# Mutating a minibinder against a NifU N-terminal domain

The starting design was a 78-residue helical minibinder that lay against its target mainly through its first and fourth helices. The target was a NIF system FeS cluster assembly NifU N-terminal domain-containing protein from Gammaproteobacteria. All structures and binding outcomes were computed, not measured.

Target sequence: MDAGILDYSGEVRHRFETAPRHGRVLAQAHERLAGGAGEPRRGVRVEFEARVRGGRILECRFRAYGCPHVIAAASWVAEHAEGRALDELDWLDPRALAATLEAPAHKLGNLLVVEDAFRACVAGKPAAAG

Starting design: MSVVDAMREMGFSEDSIKAAELAVDILIKKNDGKFTRENVYEELKDVVAEVMPDEDEEDIYFIVKEIQNYVMEELASR

The predicted pose of the binder on its target:
Amino acid sequence: MDAGILDYSGEVRHRFETAPRHGRVLAQAHERLAGGAGEPRRGVRVEFEARVRGGRILECRFRAYGCPHVIAAASWVAEHAEGRALDELDWLDPRALAATLEAPAHKLGNLLVVEDAFRACVAGKPAAAG
Amino acid sequence: MSVVDAMREMGFSEDSIKAAELAVDILIKKNDGKFTRENVYEELKDVVAEVMPDEDEEDIYFIVKEIQNYVMEELASR
Repeated sequence: MDAGILDYSGEVRHRFETAPRHGRVLAQAHERLAGGAGEPRRGVRVEFEARVRGGRILECRFRAYGCPHVIAAASWVAEHAEGRALDELDWLDPRALAATLEAPAHKLGNLLVVEDAFRACVAGKPAAAG
Repeated sequence: MSVVDAMREMGFSEDSIKAAELAVDILIKKNDGKFTRENVYEELKDVVAEVMPDEDEEDIYFIVKEIQNYVMEELASR
């Protein structure tokens, strides 16, 4: 491996090393959405969970398997999803995110997996209230 | 362990899962349930080096950071 942690941008290093928003949301089933994308055998898998109420994301968390750019992107998306409406997706632009993270061009496909995972999450339906 | 299932589903190797399980067991006993990101990292680094003796130091860093989040999640759930 030729790339050390210092070869990554400060934003990626921070999010890789501390993983803000990693984990699962604590929510009742009727307020929880989840979704994922990617394949473990391809080296990238991302899952999001969201606590939602009235069509708004109150909390978003992720689990991921992949390179530092995948983890940083998932962390960034989970953080920036909070407070938004479920149908408000214009803020999520993988090319703009790649620029923010200073990700090299060959990493864009991995960021598209992160986007796919988030879209799967917000497109889901909460379980019926019991 | 629900973290074990999550790590396997996400694609972590069985060696990574083994390292996570060992680190959780050690940290629960050693710290009376208290943990910080730093002491989880340090313990996991030692465990990964033992489970994966052929990995060099730089690779161990990235391996440890990837699975540290799951160990933190497990410890916090207890």

Binder helix 1 rested on the target strands carrying R45, E47 and R63 to Y65. Helix 4 ran from target I5 past F16 and E17 to H22, with binder F62 nestled among target G4, I5, Y8, F16 and P68. Each mutant was built on the current lead and compared with it.

## 1. F12M+D59L+K65Q

Binder F12, in a loop, lay against target Y65. In helix 4, D59 had no stable contact, while K65 packed against target F16 and E17 and hydrogen-bonded to the E17 backbone.

Predicted binding was far weaker than that of the starting design, which remained the lead. No reliable pose emerged, so the three effects could not be separated.

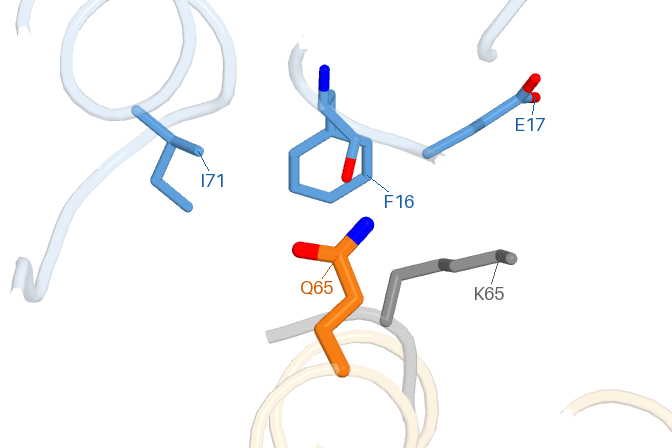
K65Q overlaid on the earlier pose near target F16, E17 and I71, with the old side chain gray, the new one orange and target residues blue. Only one of the repeated predictions is pictured each time, with dashes for its possible hydrogen bonds; a bond that most other predictions lack is treated as absent in the text.

## 2. Y70F

Binder Y70, in helix 4, packed against target H22 and R63 and hydrogen-bonded to the backbone of target A64.

Y70F made little difference to predicted binding and was not kept. Phenylalanine retained the packing without the hydrogen bond, suggesting that the hydroxyl was dispensable.

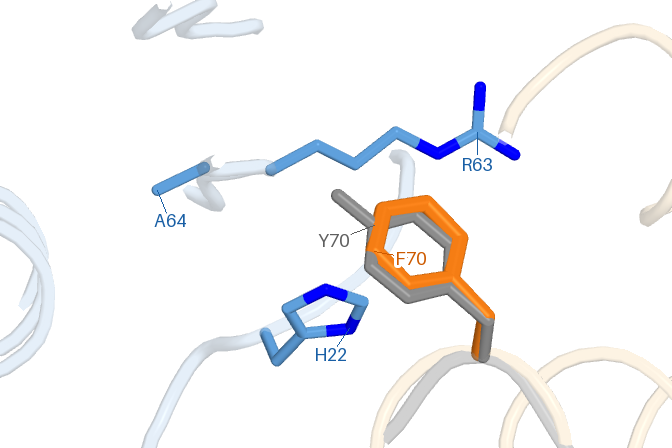
Y70F beside target H22, R63 and A64.

## 3. M10F+K30M+Y70F

Binder M10, in helix 1, spanned target R45, E47, R63, A64 and Y65. K30, in helix 2, had no stable contact, and Y70 leaned on target H22 and R63.

With these mutations, predicted engagement was severely impaired, and the mutant could not be placed confidently. Y70F had been tolerated alone, which pointed to the other mutations or to the combination.

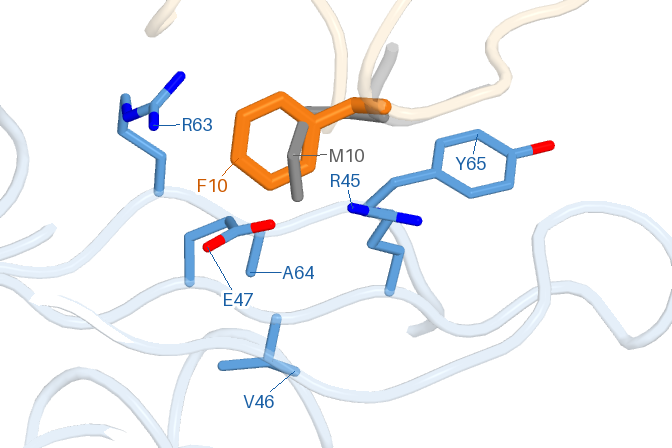
M10F among target R45, E47, R63, A64 and Y65.

## 4. Y61W+N69V+Y70L

All three positions lay in binder helix 4. Y61 touched target I5 and hydrogen-bonded to target E17, N69 met target H22, and Y70 met target H22 and R63.

The mutant was predicted to bind much less tightly and had no dependable pose. Lost polar groups or altered shapes could have been responsible.

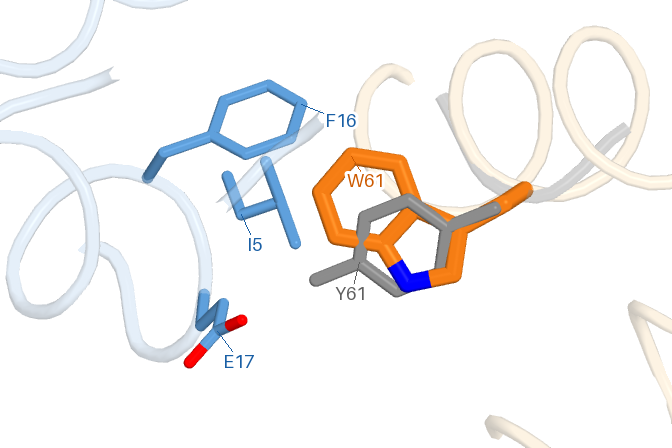
Y61W overlaid on the earlier pose near target I5, F16 and E17.

## 5. E9S+M10F+E73I

Binder E9, in helix 1, sat near the like-charged target E47, and M10 covered the target strands. E73, in helix 4, formed a salt bridge with target R63.

Modelled binding fell far below the lead's, with no trustworthy pose. Isoleucine could not form the salt bridge, a plausible cost that was not isolated.

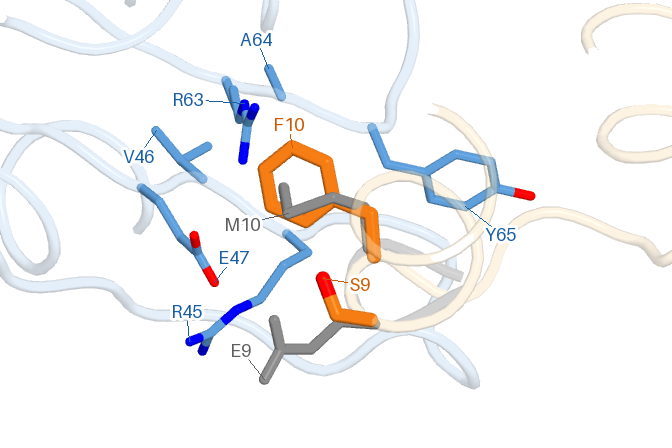
M10F and E9S overlaid on the earlier pose near target R45, E47, R63 and Y65.

## 6. G11V+D59L+K65R

Binder G11, in a loop, grazed target P40 and Y65. D59 had no lasting contact, and K65 lay across target F16 and E17.

These mutations made predicted binding much weaker and left the pose uncertain. Keeping the positive charge at binder position 65 was not enough in this combination, and valine may have strained the loop.

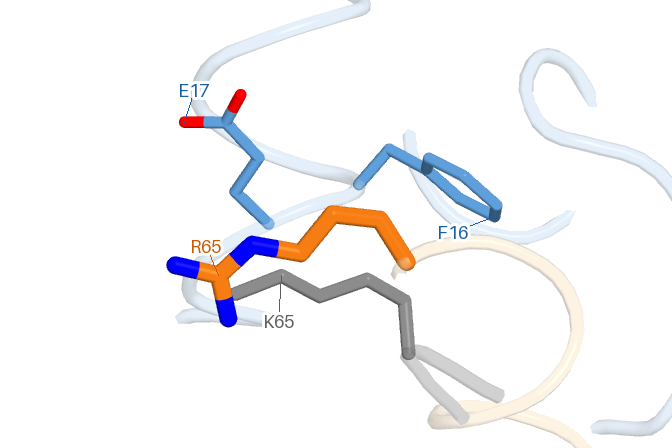
K65R beside target F16 and E17.

## 7. M10S

Binder M10 supplied a long nonpolar side chain to the target strands between R45 and Y65.

With serine there, computed engagement was sharply reduced and no convincing pose remained. Serine was probably too small and polar to cover this patch.

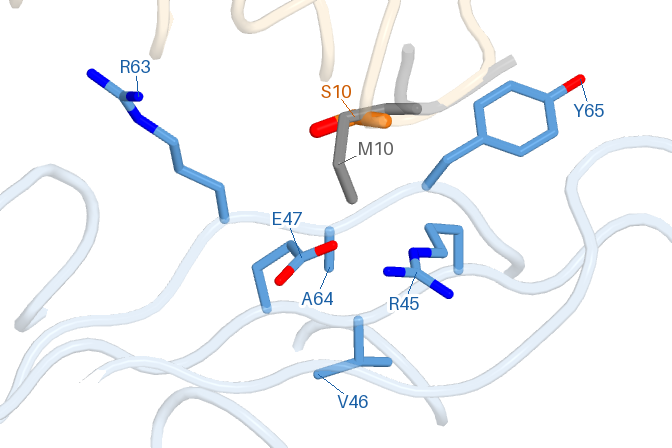
M10S facing target R45, E47, R63, A64 and Y65.

## 8. K65A

Binder K65 rested on target F16 and E17 and hydrogen-bonded to the E17 backbone.

K65A was predicted to leave the binder far more loosely bound. Alanine still touched target F16 but lost all contact with E17, suggesting that lysine's reach, and perhaps its charge, mattered.

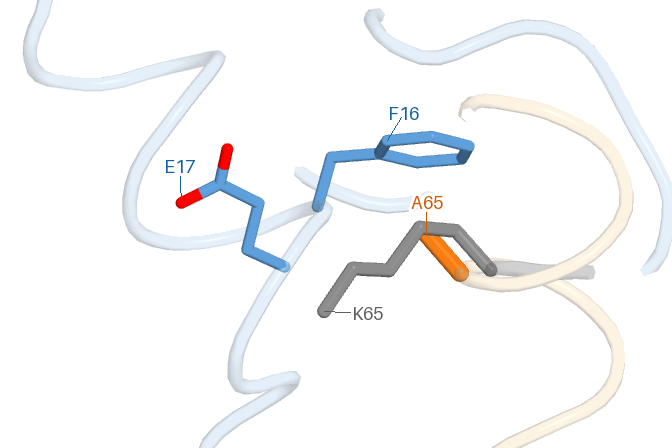
K65A beside target F16 and E17.

## 9. G11L+R37H+E73D

Binder G11 brushed target P40 and Y65, and E73 paired with target R63. R37, in helix 3, packed against target T18 and hydrogen-bonded to the backbones of target E17 and T18.

Predicted binding was far weaker than the lead's, and no pose was credible. The shorter histidine and aspartate may have missed their partners, or leucine may have disturbed the loop.

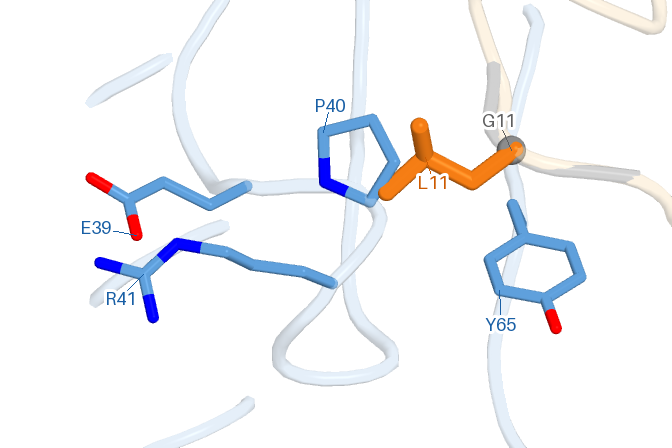
G11L overlaid on the earlier pose near target E39, P40, R41 and Y65.

## 10. E9D+M10R+E58R

Binder E9 neighbored target E47, M10 covered the strands, and E58, in helix 4, just reached target G4.

The mutations greatly weakened modelled binding and left the placement unresolved. Arginine at binder position 10 may have been repelled by target R45 and R63, although it was not tested alone.

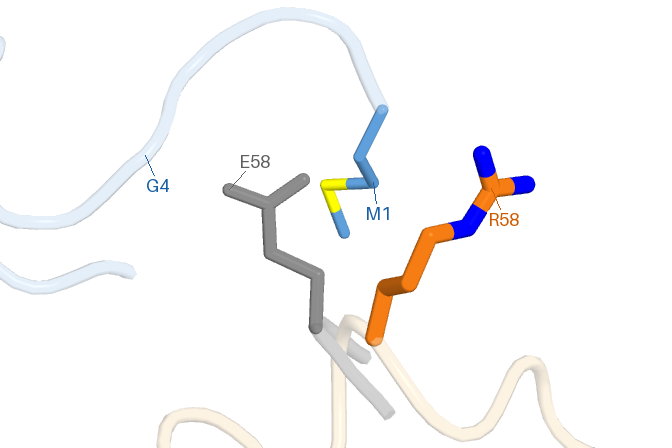
E58R overlaid on the earlier pose near target M1 and G4.

## 11. M10I

Binder M10 contacted target R45, E47, R63, A64 and Y65.

With isoleucine, predicted engagement was roughly preserved, and the lead was unchanged. I10 kept all these contacts except Y65, while binder K65 lost its hydrogen bond to the target E17 backbone. Set against M10S, this suggested that nonpolar bulk mattered more than methionine itself.

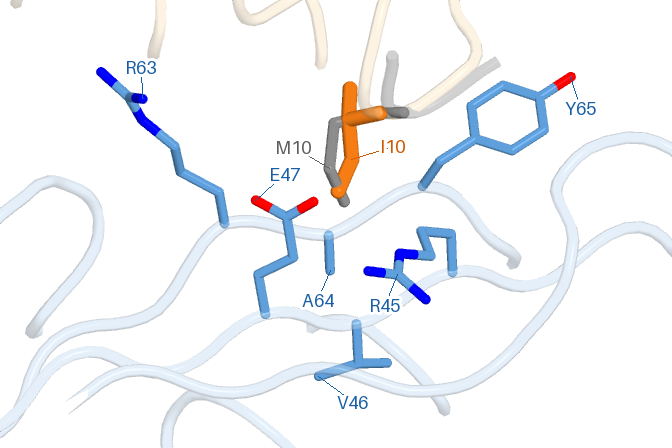
M10I among target R45, E47, R63, A64 and Y65.

## 12. V64A

Binder V64, in helix 4, had no stable contact with the target.

V64A was predicted to tighten binding, and this mutant became the current lead. Alanine made no stable contact either, but binder Y61 gained packing with target F16, and binder E73 gained packing and a hydrogen bond with target H22. Binder K65 lost its backbone hydrogen bond to target E17. The smaller, helix-favoring residue may have let helix 4 settle differently.

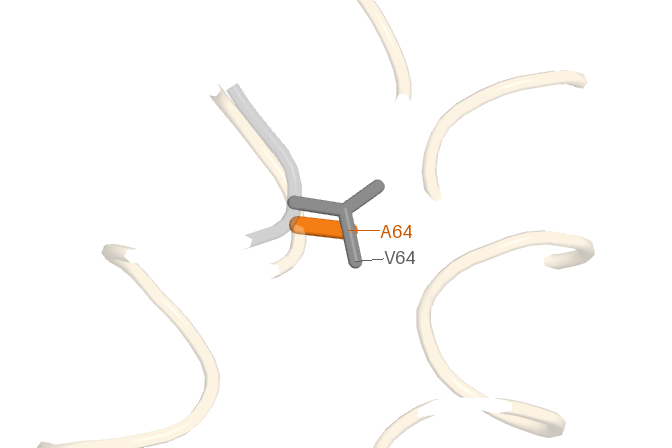
V64A, with no target residue close enough to be drawn.

## 13. S2E+S16K+E73L

Binder S2, in a loop, and S16, in helix 2, had no stable contacts. E73 packed against target H22 and G23, with a hydrogen bond to H22 and a salt bridge to target R63.

Predicted binding was weaker than that of the V64A lead, which was retained. Binder E2 and K16 stayed off the interface, while L73 kept the packing but lost both polar interactions, a likely cost. Binder E9 gained a backbone hydrogen bond to target R45, but binder M10 left target Y65 and binder E66 left target G66 and I71.

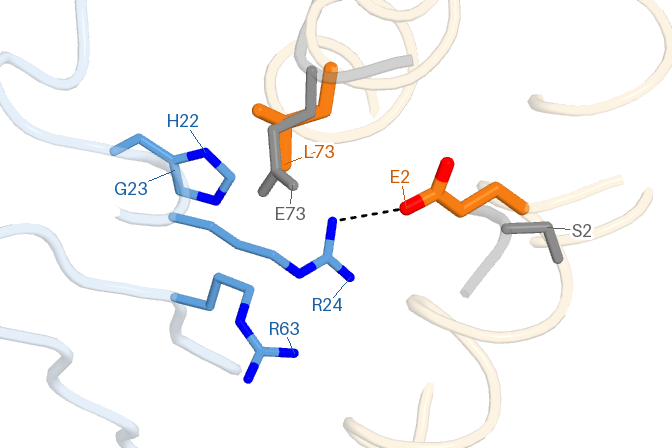
E73L and S2E, with target H22, G23, R24 and R63.

## 14. M10F+E66Q+Y70F

Binder M10 covered the strands, and Y70 lay on target H22 and R63. E66, in helix 4, touched target I71 and hydrogen-bonded to the target G66 backbone.

The mutations strengthened predicted binding, and all three were carried forward. Binder F10 and F70 kept their predecessors' packing partners. Q66 kept the hydrogen bond and now packed against target F16 and Y65, where a neutral amide may have been easier to bury than a carboxylate. Binder K65 regained its backbone hydrogen bond, while binder E73 lost target H22.

M10F and Y70F had also appeared in mutant 3, with K30M and without V64A or E66Q, so their effect seemed to depend on context.

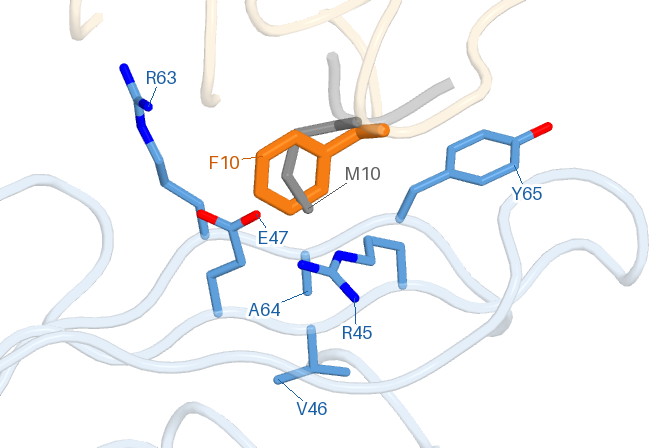
M10F against target R45, E47, R63, A64 and Y65.

## 15. A6D+A49K+N69H

Binder A6, in helix 1, only skimmed target R63. A49, in helix 3, had no stable contact, and N69 packed against target H22.

With these mutations, predicted engagement was enhanced, and the mutant became the current lead. Binder D6 packed against target R63 and formed a salt bridge with it. H69 spread across target E17, T18, A19 and H22 and hydrogen-bonded to the F16 backbone, while K49 stayed off the interface. Together these gains apparently outweighed binder F10's loss of target Y65 and the loss of the hydrogen bonds from binder R37 and K65 to the target E17 backbone.

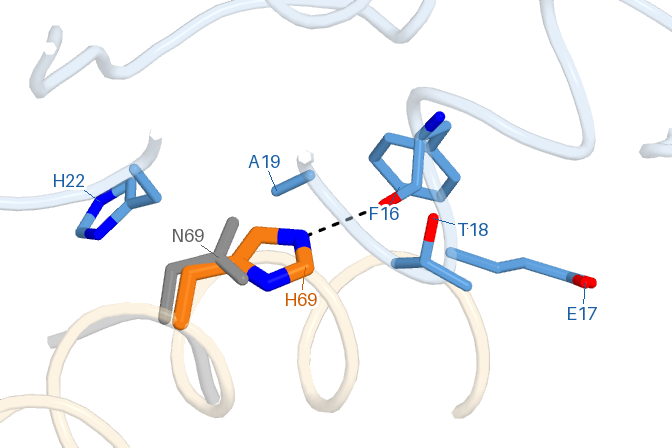
N69H beside target F16, E17, T18, A19 and H22.

## 16. D6E+Q66N+F70R

Binder D6 paired with target R63, and F70 lay against target H22 and R63. Q66 packed against target F16 and Y65 and hydrogen-bonded to the G66 backbone.

The mutant was predicted to bind far less tightly and was not kept. Binder E6 added a salt bridge to target R24, and F10 regained target Y65. However, binder N66 kept only its hydrogen bond, and R70 traded its packing for a hydrogen bond to the target A64 backbone. The lost packing, and a positive charge near target R63, probably outweighed the gains.

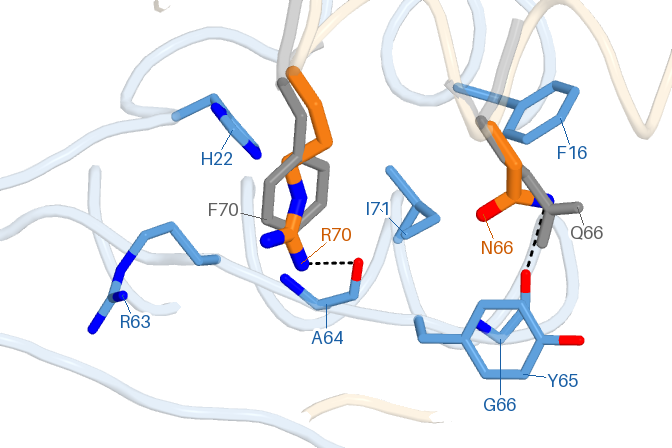
Q66N and F70R near target F16, H22, R63, A64, Y65 and G66.

## The final design and the target's preferences

The best design was mutant 15, carrying A6D+M10F+A49K+V64A+E66Q+N69H+Y70F. Its interface was modelled with confidence, and its predicted binding was far stronger than that of the starting design.

Final design: MSVVDDMREFGFSEDSIKAAELAVDILIKKNDGKFTRENVYEELKDVVKEVMPDEDEEDIYFIAKQIQHFVMEELASR

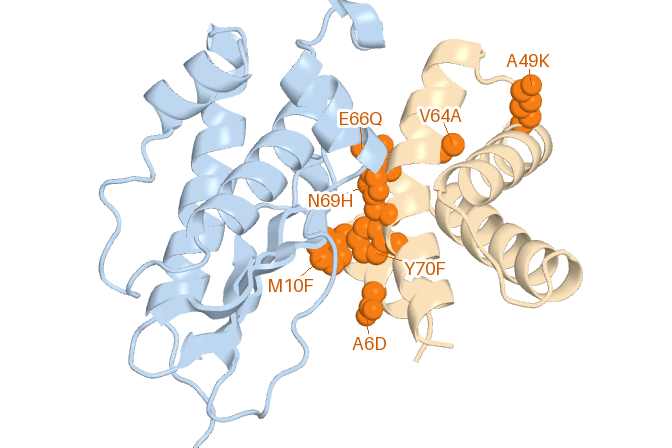
The final complex, with the target pale blue, the binder pale orange and side chains that differ from the start as orange spheres.

The predictions favored a sizeable nonpolar side chain at binder position 10 over the target strands, an aromatic ring at 70 against target H22 and R63, and lysine at 65 across target F16 and E17. Alanine at binder position 64 helped, apparently indirectly. Acids at binder positions 6 and 73 flanking target R63, glutamine at 66 and histidine at 69 were supported only in combinations. Binder F12, R37, Y61 and F62 also carried the interface, although none was varied alone and F62 was never changed.

The predictions argued most clearly against serine at binder position 10 and alanine at 65. More tentatively, they disfavored arginine at 10 or 70, removing the acid at 73, shortening the side chain at 66 and replacing the loop glycine at 11 with a bulky residue.